The target was a bacterial DUF5666 domain-containing protein: MASIRKITLTAAIAAAALPLAAFAHHGWGWTEDEESRLSGEIVTISFGNPHMHLQVRTEEGVWTGGQIWEVDLSPPVVARRSGFGPEHAGPGDQVSLTGHRARDHDVRGFKAETITVRGRTFDVYPQRPKSLDPE

The starting binder was an 80-residue miniprotein: METFREYLEKLTAKSLGDLVRENFGKTLQDLDDEGIADDAFDVIPFFYKEKYGYVLSDEEWDENYEIFEEIVKERIAEVA

Modelled complex:
Amino acid sequence: MASIRKITLTAAIAAAALPLAAFAHHGWGWTEDEESRLSGEIVTISFGNPHMHLQVRTEEGVWTGGQIWEVDLSPPVVARRSGFGPEHAGPGDQVSLTGHRARDHDVRGFKAETITVRGRTFDVYPQRPKSLDPE
Amino acid sequence: METFREYLEKLTAKSLGDLVRENFGKTLQDLDDEGIADDAFDVIPFFYKEKYGYVLSDEEWDENYEIFEEIVKERIAEVA
């Protein structure tokens, strides 16, 4: 009986990693100044307000491959004006991103400025400067 | 052409309320929440860029966000 509660607490600890979702509050100050790239497989994707969101399993060799990254995209109004919407991406798709990773490298968070999926590239933050070319 | 700061300072309680309602289904008062204010500020520079073609630098983004926070407090207080 008591050991089942410990397993539940372990699962709650994994859910407490949702501070990653909490850091999604929040401007760009939690991210590195320098742009970087992130690529992998879409595990989940949400097109809802206030930000579209991805979970991306990274490609082998970039980091520790097979890790889940939490990725914020722009608010839907901005992304859709760039042409990006539910018809362009879904779970299982390969994706390449440019944007800014979390300054805290113990956190697997990324705020994306461009998304490339199914051979198309979308600038989902056209109001922000870009230094990297999408792949 | 107005500066981005002038653009922010012209935002009214009504226009901010309309913006958050139309884009997020929220109210003016909800901008008291830092997360919702951040979401609004992801959108406002986009509309400015559409109007004037100007893209804020990262430093301008951070500086003008601080100004935006004060404007939000003022606009909420005006209708409280």

The site on the target consisted mostly of loops: H25 to W28, D33, N49 to H51, P75, and Y125 to P129. A helical segment supplied V77, V78 and R81, and a strand supplied K111. All structures and binding effects here were computed rather than measured, with each outcome reflecting how a structure prediction judged the interface.

## Round 1: D39L

The first replacement was D39L in binder helix 4. The starting design could not be placed reliably on the target, so D39 had no assignable contacts. Modeling suggested that the binder lost affinity. The variant's placement was also uncertain, leaving no structural explanation, and D39 stayed.

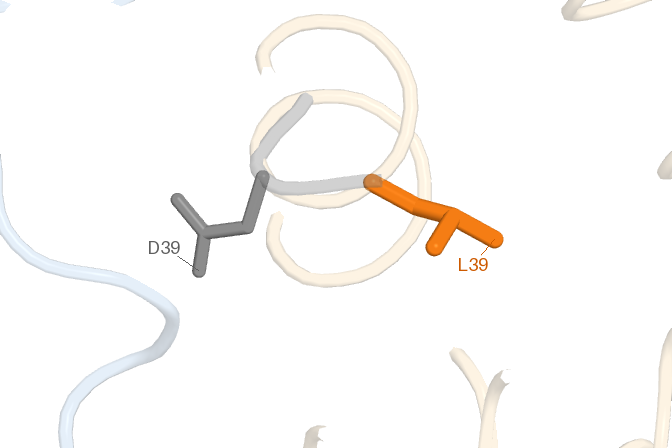
Binder replacement D39L, with the old binder laid onto the new pose, the old side chain gray and the new one orange; target residues, blue in close-ups, are too distant to appear. Dashes in these pictures mark polar contacts in a single prediction; the text counts only contacts that most of the models share.

## Round 2: L56V

L56V shortened a binder loop residue whose contacts were likewise unknown. Its predicted affinity trailed that of the starting sequence, which remained the working design. There was still no trustworthy pose to interpret.

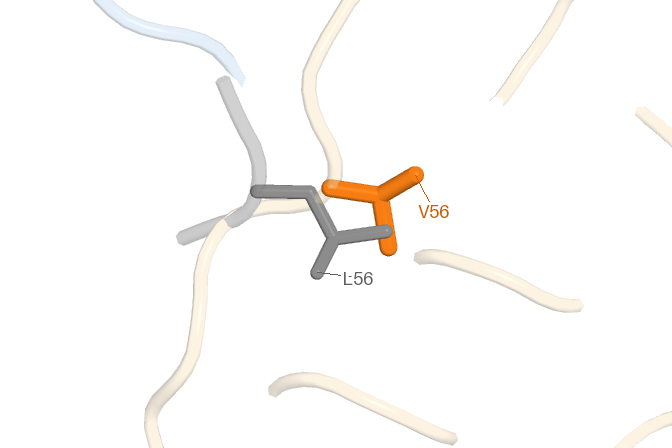
Binder replacement L56V, with no target residue near enough to draw.

## Round 3: K49Y

K49Y exchanged a lysine in binder helix 4, again without defined contacts, for tyrosine. In this variant, the modeled interaction was greatly strengthened. The binder now took a credible pose, with Y49 against target P126 and Q127. An aromatic ring probably suited the proline surface better than a flexible, charged lysine. K49Y was carried forward.

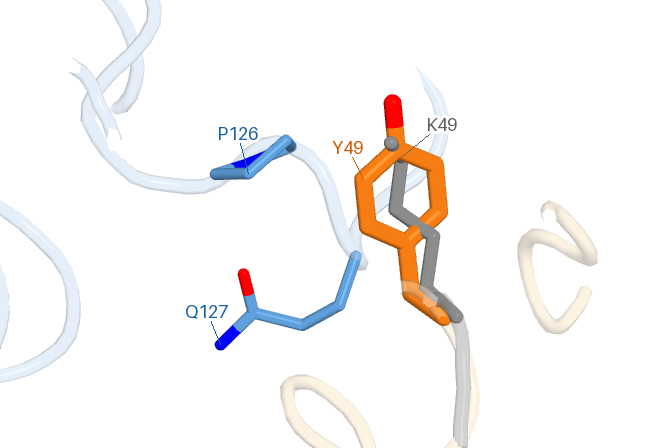
Binder replacement K49Y beside target P126 and Q127, with the old binder laid onto the new pose.

## Round 4: V55I

V55I enlarged a binder loop residue that rested on target R128 and P129. Predicted affinity decreased relative to the working design. I55 kept both contacts and also reached target Q127, so the contacts did not explain the loss. The replacement was set aside.

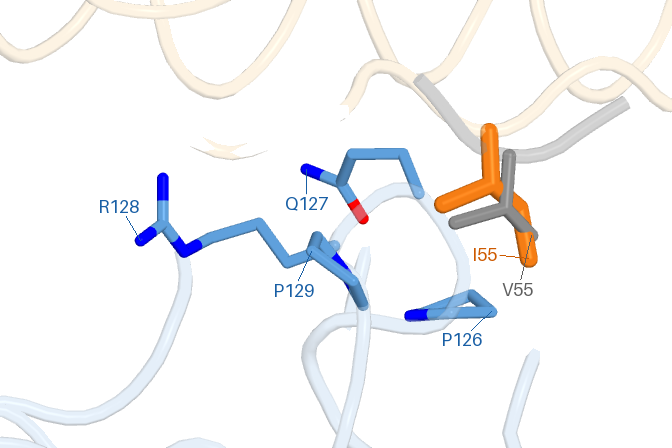
Binder replacement V55I beside target P126, Q127, R128 and P129.

## Round 5: D38G, P45A, V55I

This round combined D38G and P45A in binder helix 4 with V55I. D38 had lain against target H26 and G27, P45 against Q127, and V55 against R128 and P129. Modeling suggested that the binder gained affinity.

G38 and A45 only grazed target G27 and Q127, respectively, while I55 added Q127. Elsewhere, binder I36, D39 and Y65 gained packing against target P50, H51 and H26, respectively, and binder D42 lost its contact with target P75. Helix 4 may have settled differently, although neither replacement there was tested alone. All three entered the working design.

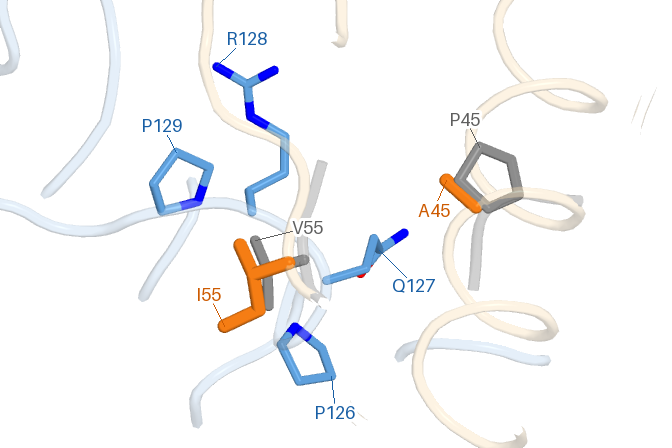
Binder replacements V55I and P45A beside target P126 through P129.

## Round 6: E50F

E50F replaced a glutamate in binder helix 4 that formed a salt bridge with target R81. The computed affinity fell far short of the working design's. F50 found no stable partner, and binder Y65 lost contact with target G27. Losing the charge pair was the likely cost, and E50 was retained.

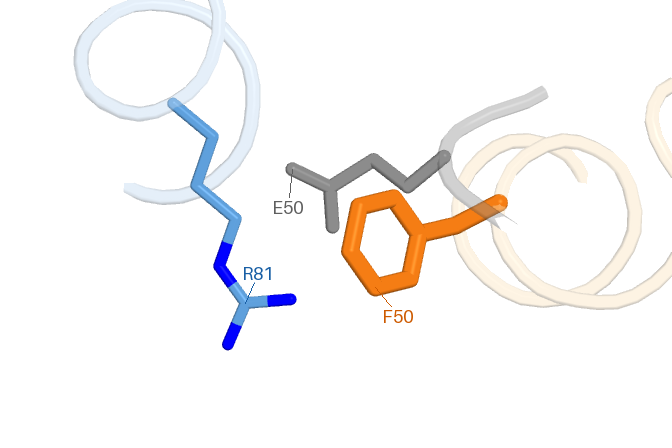
Binder replacement E50F beside target R81.

## Round 7: Y49F

Y49F removed the hydroxyl from the binder ring lying against target P126 and Q127. The predicted interaction was essentially preserved. F49 kept both contacts, though binder Y65 lost target G27, suggesting that the ring mattered more than its hydroxyl. With no clear gain, Y49 stayed.

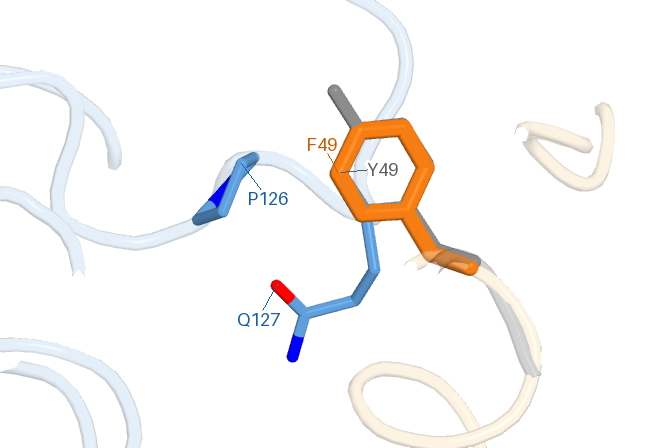
Binder replacement Y49F beside target P126 and Q127.

## Round 8: D42Q, I55V, L56M

D42Q, I55V and L56M came together. Binder D42, in helix 4, had hydrogen-bonded to target W28 and Y125, packed against Y125, formed a salt bridge with K111 and made a backbone hydrogen bond to Q127. Binder I55 had covered target Q127 to P129, while L56 brushed Q127 and P129. Predicted affinity decreased sharply, and none was kept.

Q42 retained the Y125 packing and Q127 bond but traded its other polar contacts for a hydrogen bond to the backbone of target H26. V55 and M56 kept their predecessors' contacts, while binder I36 and Y65 lost target P50 and G27. The disrupted aspartate network seemed the likeliest cause, though this round did not isolate it.

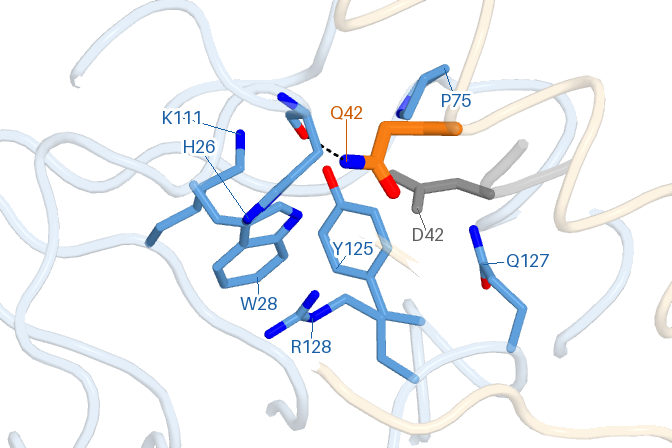
Binder replacement D42Q among target residues including H26, W28, K111, Y125 and Q127.

## Round 9: F24A, E50K, Y65K

F24A, E50K and Y65K altered binder helices 2, 4 and 5. F24 had packed against target P50 and P75, E50 had paired with R81, and Y65 had rested on H26 and G27. Modeling suggested a large loss of affinity, and the variant was dropped. It had no dependable placement. Removing two aromatic rings and putting a positive charge near target R81 could each have contributed.

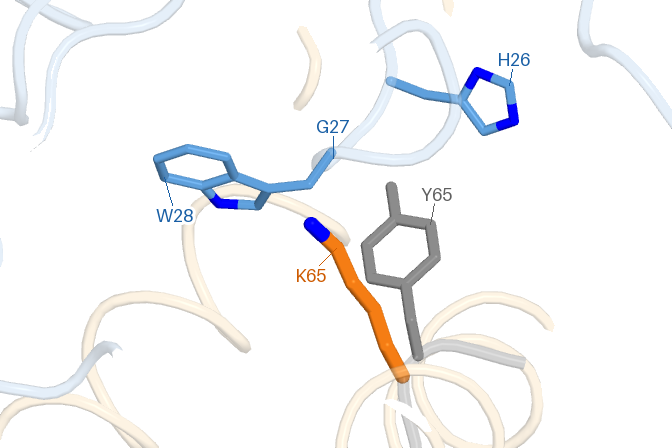
Binder replacement Y65K beside target H26, G27 and W28, with the variant laid onto the earlier design's pose.

## Round 10: D33L, E34R, D39F

D33L and E34R in binder helix 3 accompanied D39F. Binder D33 had no persistent contact, E34 touched target H26, and D39 lay against target P50 and H51, hydrogen-bonding to the histidine. The predicted affinity roughly equaled that of the working design, which stayed unchanged.

L33 remained unengaged and R34 still touched target H26. F39 lost the hydrogen bond and the P50 contact but packed against target H51, D72, P75 and K111. Broader packing may have offset the missing polar interaction.

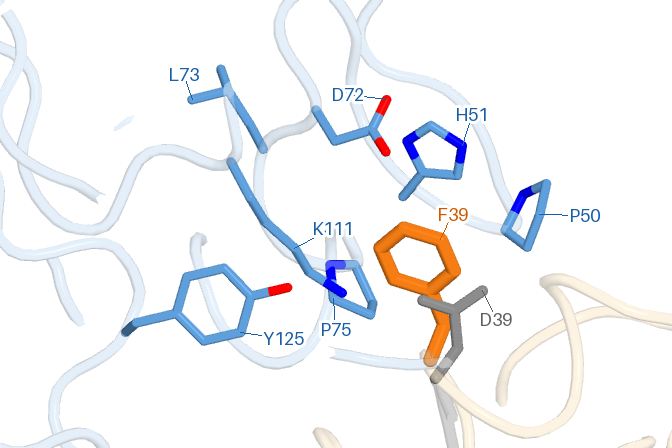
Binder replacement D39F among target residues including P50, H51, D72, P75 and K111.

## Round 11: D39L, D42L, I55E

D39L, D42L and I55E changed the binder residues that met, respectively, target P50 and H51, the cluster around W28, K111 and Y125, and the Q127 to P129 stretch. The modeled interaction was severely weakened, and no reliable pose remained. Leucine cannot reproduce aspartate's polar bonds, and glutamate may pack less well than isoleucine, but their effects could not be separated. All were discarded.

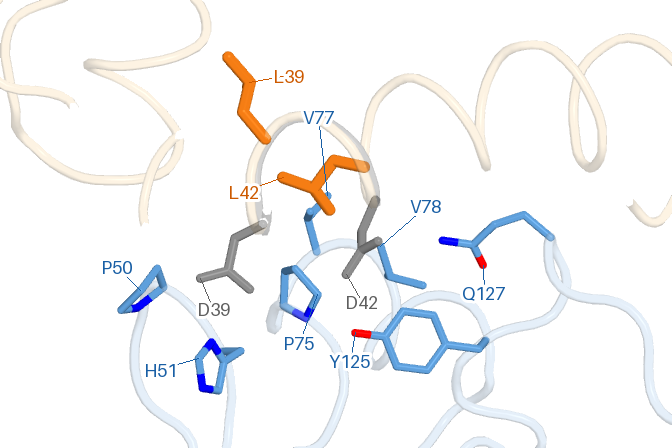
Binder replacements D42L and D39L near target P50, H51, P75, Y125 and Q127, with the variant laid onto the earlier design's pose.

## Round 12: L56Y

L56Y introduced a ring where the binder loop had only skimmed target Q127 and P129. Computed affinity decreased steeply relative to the working design. Y56 retained just a glancing contact with P129, too small a change to explain the result. Leucine may have supported the loop's own shape, and it was kept.

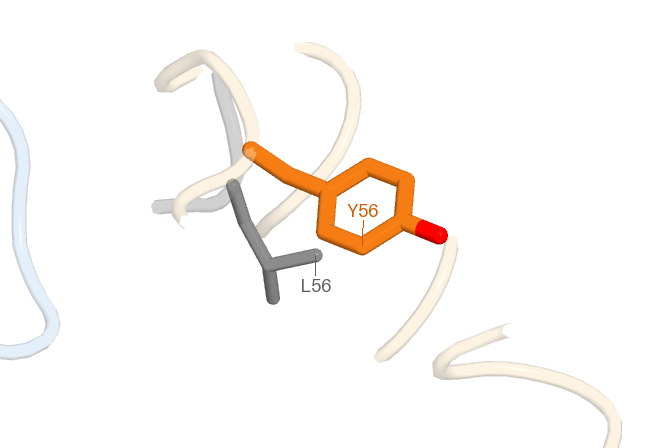
Binder replacement L56Y, with no target residue close enough to show.

## Round 13: D42G

D42G removed the binder side chain that engaged target W28, K111 and Y125. Modeling suggested that the binder lost much of its affinity. At this position only the backbone hydrogen bond to target Q127 survived, and binder I36 and Y65 again lost target P50 and G27. This single replacement pointed to the carboxylate's importance, although glycine might also have loosened the helix. D42 stayed.

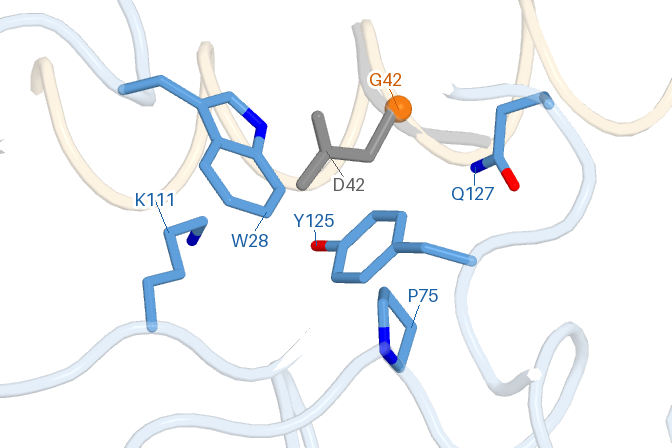
Binder replacement D42G beside target W28, P75, K111, Y125 and Q127.

## Round 14: D32E

D32E lengthened an acidic side chain in binder helix 3 that had no lasting target contact. The predicted affinity exceeded that of the working design. E32 made no steady contact either, but binder F24 gained packing against target N49, and binder D42 regained target P75. The benefit was presumably indirect, perhaps through a small shift in seating. D32E was carried forward.

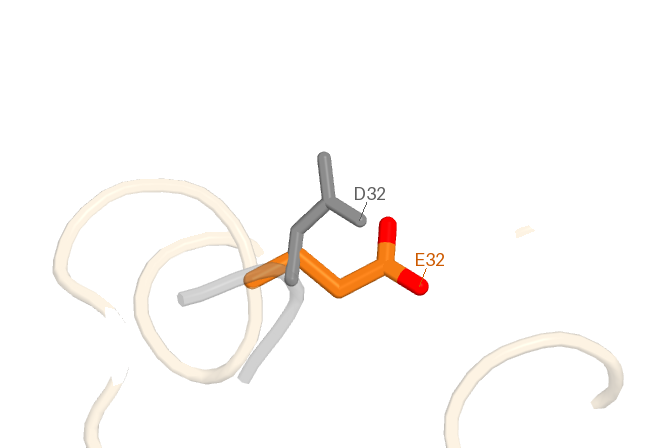
Binder replacement D32E, with no target residue within drawing range.

## Round 15: W61N

W61N replaced a tryptophan in binder helix 5 that lay against target W28, Q127 and R128. The modeled interaction was approximately preserved. N61 only brushed target R128 and P129, binder D42 lost target P75, and binder D62 approached the like-charged target D33. These changes did not explain the tolerance, though the large ring appeared dispensable. W61 remained.

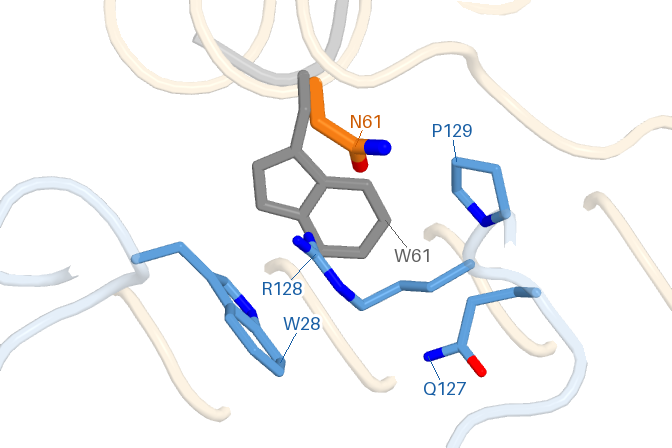
Binder replacement W61N beside target W28, Q127, R128 and P129.

## Round 16: G35Y, F46L, Y49I

This round combined G35Y, F46L and Y49I. Binder G35, in a loop, had made a backbone hydrogen bond to target H25. In helix 4, F46 had contacted target V78, R81, P126 and Q127, sharing the last two with Y49. Predicted affinity decreased greatly, and the binder could no longer be placed with confidence. Losing both rings or the glycine's conformational freedom might have been responsible. None was adopted.

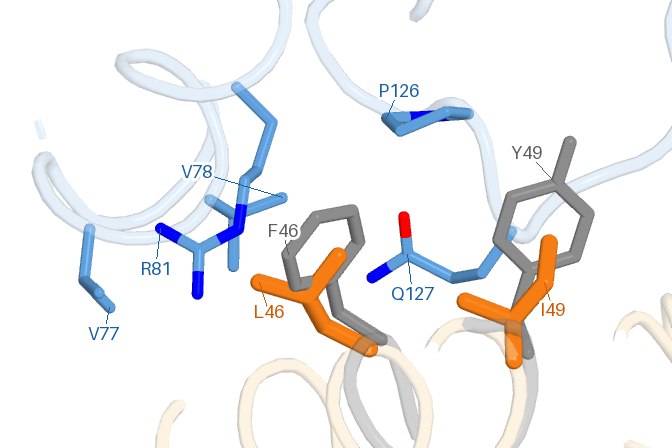
Binder replacements F46L and Y49I beside target V77, V78, R81, P126 and Q127.

## Round 17: F46Y

F46Y added a hydroxyl to the binder ring nestled among target V78, R81, P126 and Q127. Modeling suggested that the binder retained about the same affinity. Y46 kept those partners, binder G35 gained a backbone hydrogen bond to target H26, and binder D62 neared target D33. The site apparently accommodated either ring, and F46 stayed.

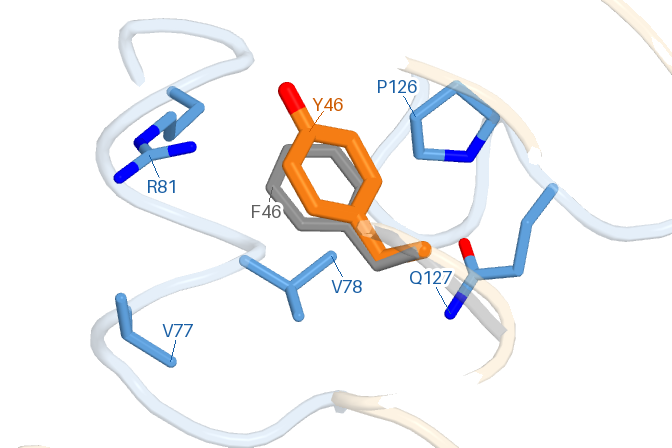
Binder replacement F46Y beside target V77, V78, R81, P126 and Q127.

## Round 18: F46G

F46G removed that same binder ring from between the target's helix and its P126 loop. The computed affinity trailed the working design's by a wide margin. G46 scarcely reached target Q127, and a new hydrogen bond from binder Y65 to the backbone of target H25 did not compensate. Given the tolerance for tyrosine, lost ring packing was the likely reason, possibly alongside a less stable helix. F46 was retained.

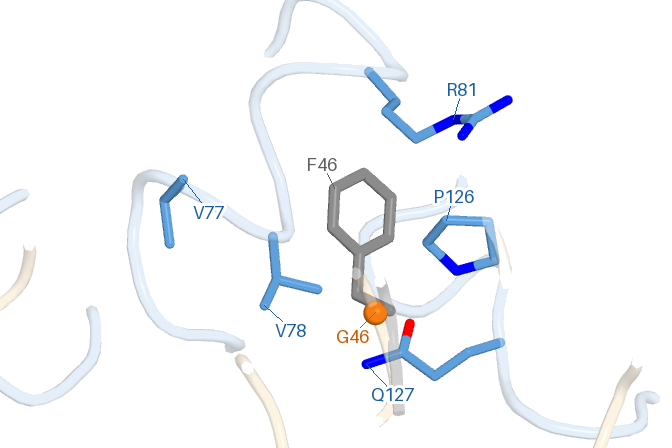
Binder replacement F46G beside target V77, V78, R81, P126 and Q127.

## The resulting design and the target's preferences

The best design came from round 14 and carried D32E, D38G, P45A, K49Y and V55I: METFREYLEKLTAKSLGDLVRENFGKTLQDLEDEGIAGDAFDVIAFFYYEKYGYILSDEEWDENYEIFEEIVKERIAEVA

Its predicted binding was far better than the starting design's, and its interface was modeled with confidence.

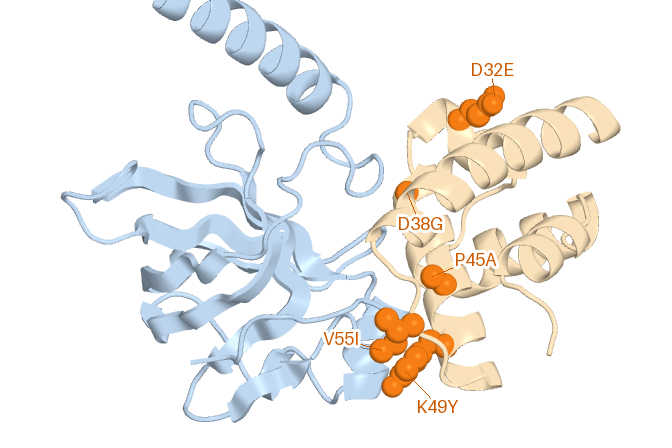
The whole final complex, with the target pale blue, the binder pale orange and side chains differing from the start as orange spheres.

The predictions favored an interface centered on binder helix 4, with aromatic rings at positions 46 and 49 against target P126 and Q127. Phenylalanine or tyrosine served at either position. They also favored acidic residues alongside: binder D42 hydrogen-bonding to target W28 and Y125, and binder E50 pairing with target R81.

Around that center, binder F24 covered target N49, P50 and P75, and binder I55 lay along target Q127 to P129, although isoleucine was adopted only with G38 and A45 and was unfavorable alone. Binder V43 packed against target P75 and V77, and binder D58 paired with target R128, but neither was varied. Binder position 61 tolerated asparagine, and position 39 accepted phenylalanine in one combination.

The predictions argued against removing the binder's acids at 42 or 50, stripping the rings from 46 or 49, or exchanging L56 for valine or tyrosine. Overall, they favored aromatic packing against the target's proline-bearing loops, flanked by carboxylates placed to meet its hydrogen-bond donors and positive charges.